Researcher: The target is an SDR family NAD(P)-dependent oxidoreductase from Streptomyces mirabilis, possibly one domain of it: MLLSQAFTPGMRERRFGRIVLITSDTVWKPPSADLLGYITSKGALTAFGRTLTVALGKDGIAVTSVAPGLTRTRATAYQPDEAFVMAEATQALPRPLVPEDVAATVGFLASEAAEALTGQVLTVDGGSAAMRAQA
The starting design is an 87-residue minibinder: SLMEAARQAAPDNVFLVSFDIDDDDDDVTLTIEIYGPGDDGEDDVLVYYKEVDIKDLSDDEIMQIKLDVVLDFPDDIDGDFVFIIEI

Here is the predicted structure of the unmutated complex.
Amino acid sequence: MLLSQAFTPGMRERRFGRIVLITSDTVWKPPSADLLGYITSKGALTAFGRTLTVALGKDGIAVTSVAPGLTRTRATAYQPDEAFVMAEATQALPRPLVPEDVAATVGFLASEAAEALTGQVLTVDGGSAAMRAQA
Amino acid sequence: SLMEAARQAAPDNVFLVSFDIDDDDDDVTLTIEIYGPGDDGEDDVLVYYKEVDIKDLSDDEIMQIKLDVVLDFPDDIDGDFVFIIEI
Repeated sequence: MLLSQAFTPGMRERRFGRIVLITSDTVWKPPSADLLGYITSKGALTAFGRTLTVALGKDGIAVTSVAPGLTRTRATAYQPDEAFVMAEATQALPRPLVPEDVAATVGFLASEAAEALTGQVLTVDGGSAAMRAQA
Repeated sequence: SLMEAARQAAPDNVFLVSFDIDDDDDDVTLTIEIYGPGDDGEDDVLVYYKEVDIKDLSDDEIMQIKLDVVLDFPDDIDGDFVFIIEI
């Protein structure tokens, strides 16, 4: 494999694609058991992202996922304020999550700075998932 | 918006892929939409639309329908692209 393929990136000659997967509350409505629904939804997102990563990597397509915590959006507007307050209390960063938090991460993942990132899930949840893993 | 943030970072060929399930009394429908860039100053343009009756389909079959769309659509795009996919 010493084919001496020196890459000279003076010009963009090949396509580069990016896929950013976003969890939608309407897609992740779990069955009756909260824990089972949460685990099933995370499993399905992981499988979808992993399949795309493997299938598309050699075509120059990076695949990442964003897993937001409880964020005040149109899809979550039906929830009472107490649900958001309780969610904030489980976060390492003690502040509300807003749509701009997710949008900023998507902007980064779409950028050239993220070209080597693929197969990863970025949680944008103020650290809530990491806090639970250590409890 | 997610599209605006992506376009600021990667201005060419940003697409939003939407999978939506509507569960009515007698029907369960998967709607698949892909929006792409419009002309300068214009709204995003619907470039793909499909409705699928999924009432009797398993979760695996529904997942495969979504995968088929996402795997096939990039073949029609020239140049760099960004897909934002809501799952």
Where do they meet?

Modeller: The binder's strand 4 pairs with the target's backbone from Phe16 to Ser24. Its helix 2 covers target Phe48, Leu52 and Leu56, and its helix 1 reaches target Val102. All structures and binding changes here are computed predictions rather than measurements.

Researcher: Binder Leu2 in helix 1 touches target Val102, and Phe83 in strand 4 touches target Ile19. Is p.Leu2Ala with p.Phe83Ile worth pursuing?

Modeller: Yes, it is predicted to bind better and becomes the parent, the design that further mutations build on. Ala2 meets target Val106, Ile83 keeps the strand pairing and packing, and binder Pro74 gains target Ile61. Smaller side chains may let the binder settle closer, though neither mutation is isolated.

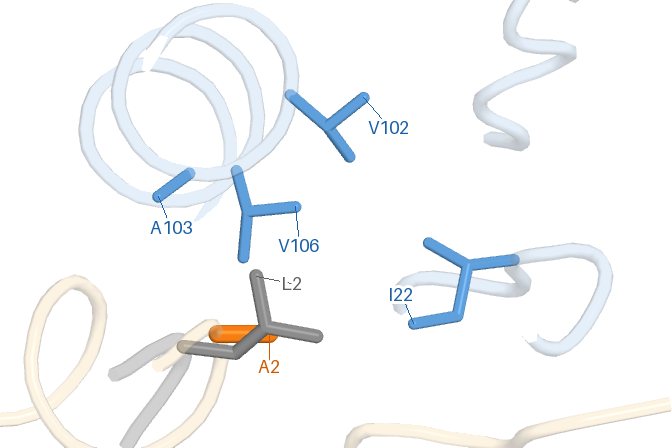
The p.Leu2Ala site, with the old side chain gray, the new one orange, and target Ile22, Val102, Ala103 and Val106 blue. Dashes in these pictures mark polar contacts in a single prediction; only those that persist from model to model count as bonds in the text.

Researcher: In strand 4, Phe81 lies against target Arg15, Gly17 and Ile61, and Ile87 against target Leu21 and Phe48. Is p.Phe81Met with p.Ile87Phe favourable?

Modeller: No, the prediction is strongly unfavourable. The binder shifts, Met81 loses the ring's packing, and the backbone hydrogen bonds to target Phe16 and Ser24 disappear. The strand seems to loosen at both ends.

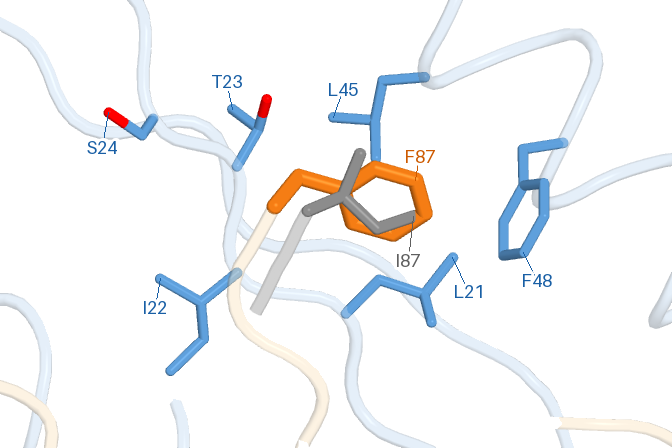
Binder p.Ile87Phe beside target Leu21, Ser24 and Phe48.

Researcher: Leu67 in helix 2 covers target Phe48, Thr51 and Leu52. After p.Leu67Ala, plus p.Phe81Pro beside target Ile61, is binding more or less avid?

Modeller: Far less avid, as modelled. Ala67 only grazes target Phe48, and Pro81 meets target Met11 in a shifted pose. Alanine probably leaves a hydrophobic gap, while proline lacks the backbone NH used in strand pairing.

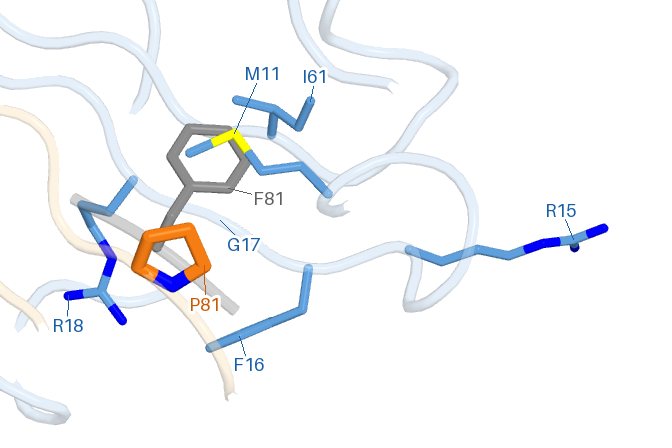
Binder p.Phe81Pro with target Met11, Phe16 and Ile61.

Researcher: In helix 1, Ala6 brushes target Val106 and Ala110, and Ala9 sits on target Gly107. The binder's loop residue Gly79 skims target Arg15. Do p.Ala6Trp, p.Ala9Gln and p.Gly79Asp tighten the hold?

Modeller: Seemingly not; the predicted grip loosens. Trp6 reaches target Val106 and Gly107, Gln9 makes no lasting contact, and Asp79 remains peripheral. Bulkier residues may fit poorly on this helix face.

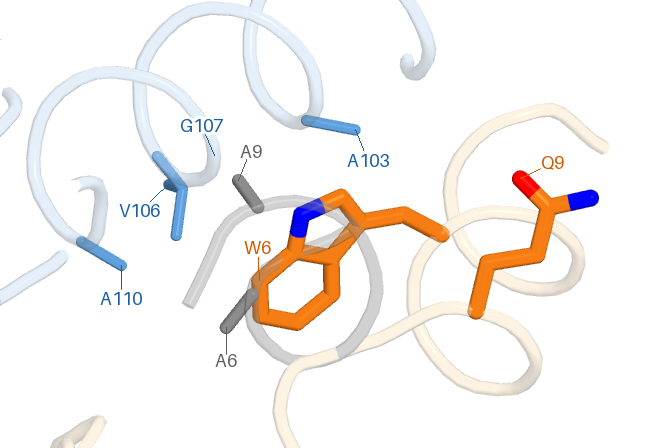
Binder p.Ala6Trp and p.Ala9Gln near target Val106 and Gly107, with the old binder overlaid on the new pose.

Researcher: Binder Glu86 in strand 4 touches target Ile22 and Ser24. Is binding diminished by p.Glu86Ser with p.Ala6Met, at that lightly engaged alanine?

Modeller: Yes, greatly diminished in the prediction. Met6 contacts target Ile22, Ala103 and Val106, but Ser86 hardly reaches the target and binder Ile87 loses target Leu21. The added helix packing apparently cannot offset losses along the strand.

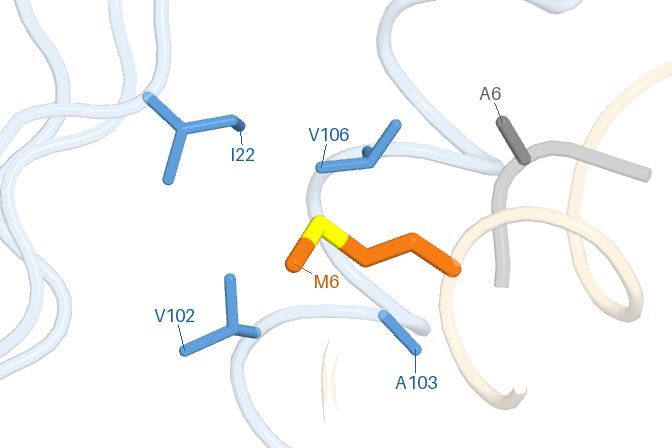
Binder p.Ala6Met near target Ile22, Ala103 and Val106, with the old binder overlaid on the new pose.

Researcher: Binder Ile85 pairs with target Val20 and Ile22, its side chain against target Ile19 and Leu21. Is p.Ile85Thr worth pursuing with p.Phe81Val, which removes the ring beside target Gly17?

Modeller: No, it is predicted to bind much worse. The pose changes and both positions lose their strand pairing. Val81 moves to target Arg18 and Ala110, and Thr85's backbone bonds to target Lys42. New salt bridges to target Arg14 seem a poor substitute for the paired strand.

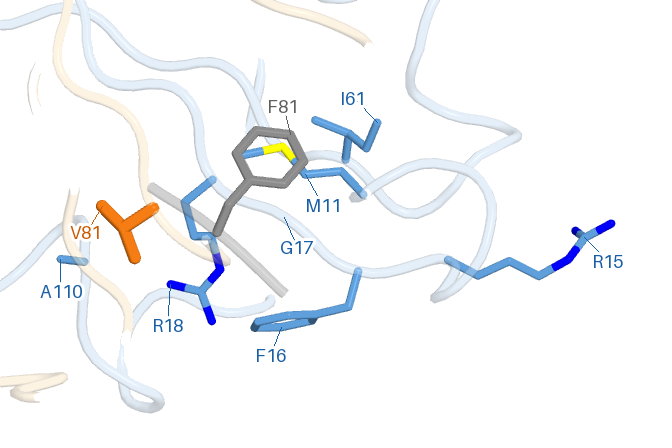
Binder p.Phe81Val among target Gly17, Arg18, Ile61 and Ala110.

Researcher: Ile84 in strand 4 rests on target Val20 and Ile22. Is p.Ile84Met favourable alongside p.Phe81Pro, which removes that same ring?

Modeller: No, the computed effect is very unfavourable. Met84 touches target Ile22 and Val106, but the binder moves and Pro81 makes only glancing contact. Binder Asp80 also loses its hydrogen bond to target Phe16, suggesting that the strand's entry comes loose.

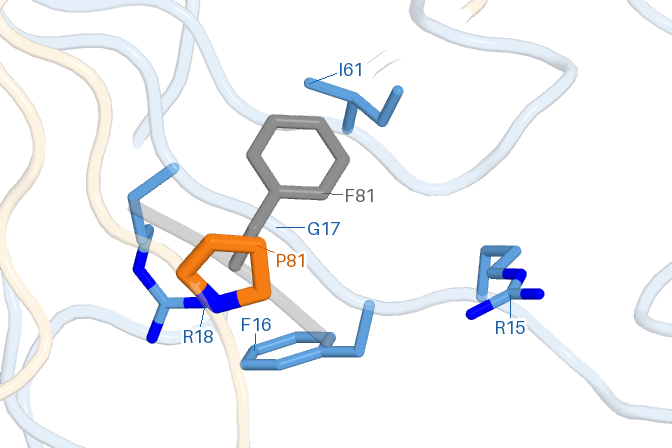
Binder p.Phe81Pro near target Phe16, Gly17 and Arg18.

Researcher: The binder's loop residue Ile77 bonds through its backbone to target Arg15, and Ile83 touches target Ile19. After p.Ile77Asp and p.Ile83Leu, is binding more or less avid?

Modeller: Much less avid, the model suggests. Leu83 retains its contacts, but Asp77 loses the hydrogen bond and forms no salt bridge. Binder Pro74 and Ile87 lose target Ile61 and Leu21, respectively. Aspartate may rearrange the loop, though leucine could contribute too.

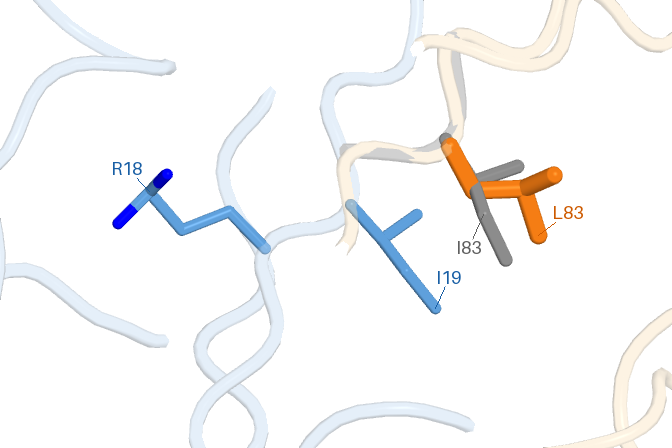
Binder p.Ile83Leu beside target Arg18 and Ile19.

Researcher: Val70 in helix 2 touches target Leu52, while binder Phe19 in strand 1 and Asp78 in a loop have no stable target contact. Do p.Phe19Gln, p.Val70Ile and p.Asp78Asn give a tighter hold?

Modeller: Apparently not; the modelled grip weakens. Ile70 adds target Phe48, binder Ile87 trades target Leu21 for Leu45, and Gln19 and Asn78 stay off the interface. These contacts do not explain the decline.

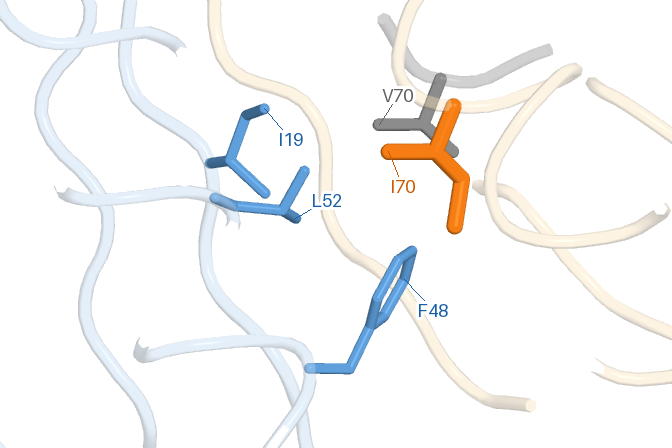
Binder p.Val70Ile with target Ile19, Phe48 and Leu52.

Researcher: Take binder Leu67, on the target's Phe48 helix, and Ile85, on target Ile19 and Leu21. Do p.Leu67Ala and p.Ile85Asp diminish binding?

Modeller: Yes, predicted binding falls. In a shifted pose, Ala67 keeps only target Phe48, and Asp85 swaps strand pairing for a backbone bond to target Lys42. A charge probably suits this hydrophobic stretch poorly.

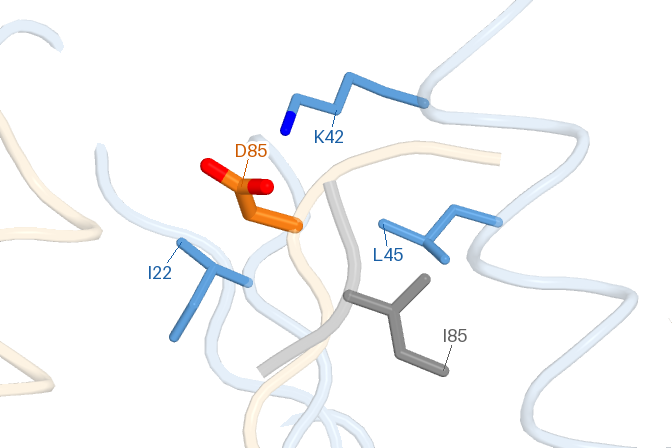
Binder p.Ile85Asp near target Ile22, Lys42 and Leu45, with the old binder overlaid on the new pose.

Researcher: Lys66 in helix 2 leans on target Phe48, and loop residue Asp80 bonds to target Phe16, as does Phe81. Is the design with p.Lys66Ile, p.Asp80Phe and p.Phe81Met worth pursuing?

Modeller: No, expected binding is far worse. Ile66 keeps target Phe48 and Phe80 spreads over target Phe16 to Arg18 and Ala110, but the binder shifts and Met81 lacks the old packing. A neighbouring ring apparently cannot replace Phe81.

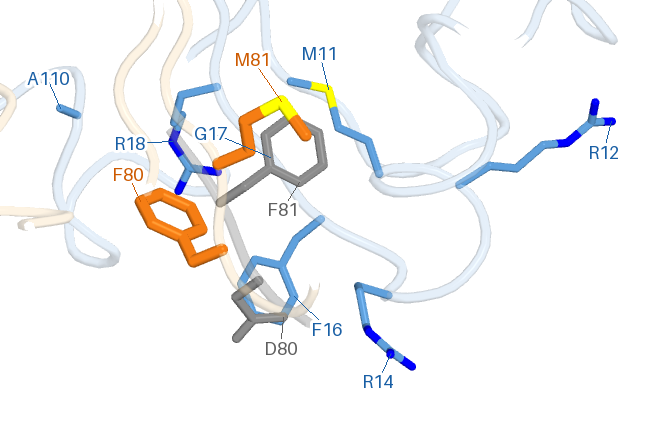
Binder p.Phe81Met and p.Asp80Phe with target Phe16, Gly17, Arg18 and Ala110.

Researcher: The binder's loop residue Ala10 grazes target Ala110. Is p.Ala10Phe favourable with p.Phe81Asp and p.Glu86Ala, which replace side chains touching target Ile61 and Ser24, respectively?

Modeller: No, it is predicted to be highly unfavourable. No reliable pose emerges, so the new contacts are unknown. Exchanging a packed ring for a charge is one plausible cause.

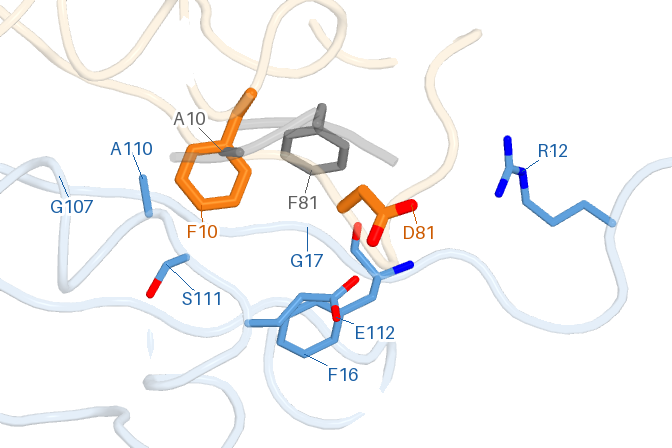
Binder p.Phe81Asp and p.Ala10Phe laid onto the parent's pose, near target Phe16, Gly17 and Ala110.

Researcher: Binder Ile87 pairs with target Ile22 and Ser24. Does p.Ile87Tyr tighten the hold, together with p.Ala10Gly by target Ala110 and p.Leu67Val on target Leu52?

Modeller: Seemingly not; the computed grip slackens. Gly10 loses its faint contact and Val67 keeps its partners. Tyr87 lies against target Ala44, Leu45 and Phe48 but no longer pairs with target Ser24, which may be part of the cost.

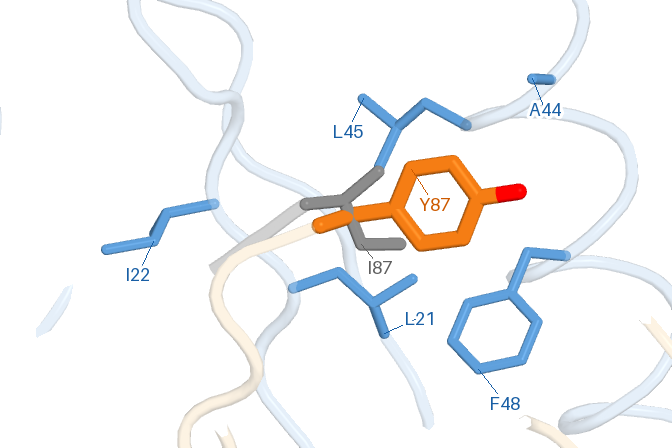
Binder p.Ile87Tyr with target Ala44, Leu45 and Phe48.

Researcher: Binder Ile85 and Ile87 both touch target Leu21. Is binding diminished with p.Ile85Trp and p.Ile87Thr?

Modeller: Yes, diminished as modelled. Trp85 stays paired and reaches target Phe48 and Leu52, while binder Lys66 and Leu67 lose that phenylalanine. Thr87 bonds to target Ile22 but gives up its packing and the bond to target Ser24. Tryptophan may crowd helix 2 aside.

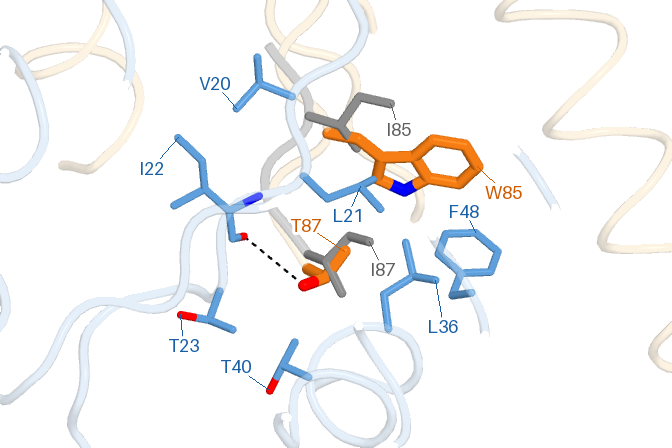
Binder p.Ile85Trp and p.Ile87Thr beside target Leu21, Ile22 and Phe48.

Researcher: Binder Ala2 touches target Val106. After p.Ala2Asn, with p.Ile85Val and p.Ile87Phe at those same positions over target Leu21, is binding more or less avid?

Modeller: More avid, by prediction, and this design becomes the parent. Asn2 meets target Asp25 and Pro68, with a backbone hydrogen bond to the aspartate, and helix 1 gains target Pro99, Val102 and Ala103. Val85 stays paired, and Phe87 covers target Ala44, Leu45 and Phe48 while keeping the bond to target Ser24. Phe87 lacks that bond in the earlier design with Met81, so context seems to matter; the smaller Val85 may make room.

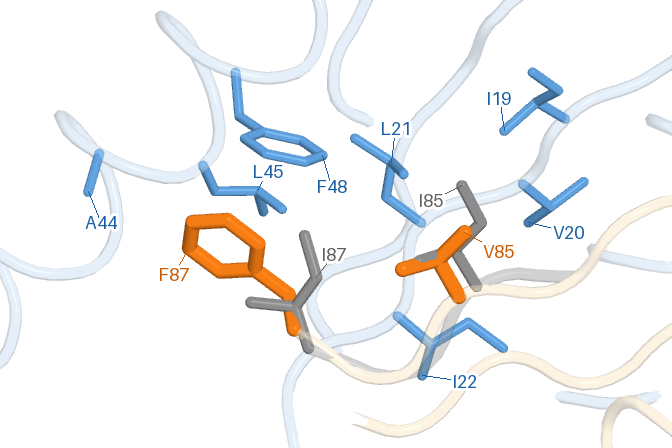
Binder p.Ile87Phe and p.Ile85Val with target Leu21, Ala44, Leu45 and Phe48.

Researcher: The binder's loop residue Pro11 rests on target Ala110, and Phe81 still on target Arg15, Gly17 and Ile61. Do p.Pro11Trp and p.Phe81Met strengthen the hold?

Modeller: It appears not; the predicted grip loosens sharply. The binder cannot be placed with confidence, so no contacts are available to explain it.

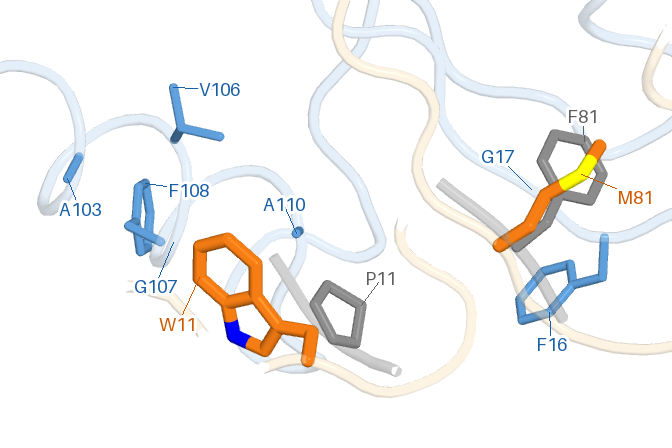
Binder p.Phe81Met and p.Pro11Trp near target Phe16, Gly17 and Ala110.

Researcher: Binder Ala9 now touches target Ala103, while Asp75 in helix 2 has no regular partner. Do p.Ala9Gln and p.Asp75Asn, with p.Phe81Met beside target Ile61, diminish binding?

Modeller: Yes, computed binding is weaker. Gln9 moves to target Gly107 and Ser111, Asn75 skims target Pro9 and Gly10, and Met81 turns to target Met11. The shifted binder loses its bond to target Asp25 and salt bridge to target Arg74. Losing the ring may again unseat it.

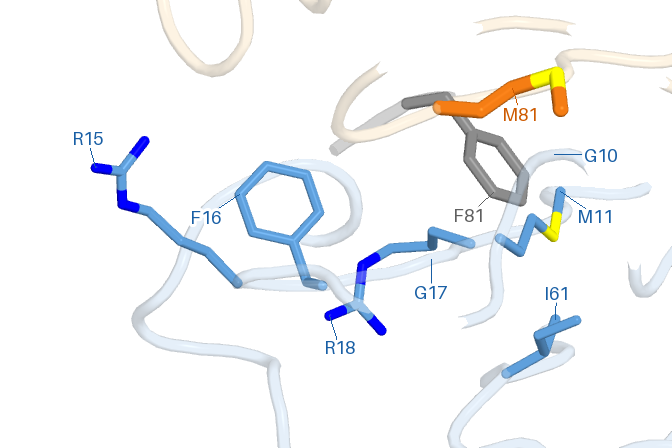
Binder p.Phe81Met among target Met11, Arg15, Gly17 and Ile61.

Researcher: Which design is best overall?

Modeller: The one carrying p.Leu2Asn, p.Phe83Ile, p.Ile85Val and p.Ile87Phe relative to the start. Its interface is confidently modelled, and it is predicted to bind far better than the starting design: SNMEAARQAAPDNVFLVSFDIDDDDDDVTLTIEIYGPGDDGEDDVLVYYKEVDIKDLSDDEIMQIKLDVVLDFPDDIDGDFVIIVEF

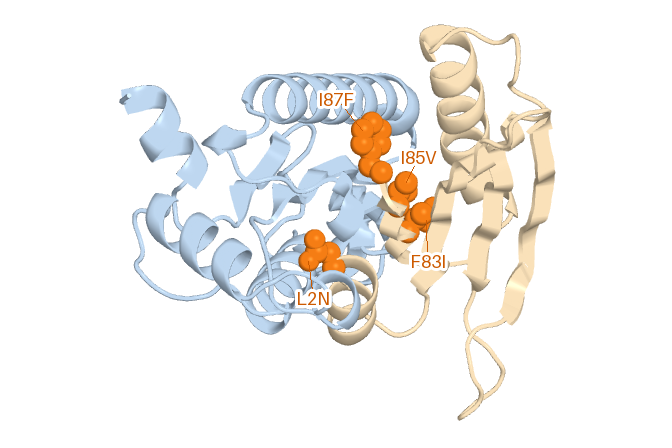
The final complex, with the target pale blue, the binder pale orange and side chains that differ from the start as orange spheres.

Researcher: What does this target want from a binder?

Modeller: The predictions favour a strand paired all the way from target Phe16 to Ser24, with phenylalanine at binder positions 81 and 87 and compact, branched hydrophobic residues at 83 and 85. They also favour binder Leu67 on the target's Phe48 and Leu52 patch, small residues at 6 and 9, Asn2 beside target Asp25, and a loop that keeps its bonds to target Arg15 and Phe16.

The mutations come in groups, so each preference is an inference. The most consistent warning is against replacing binder Phe81, since every design without it shifts or has no reliable pose. The predictions also discourage polar, charged or very bulky residues at 85, and new contacts gained at the expense of strand pairing.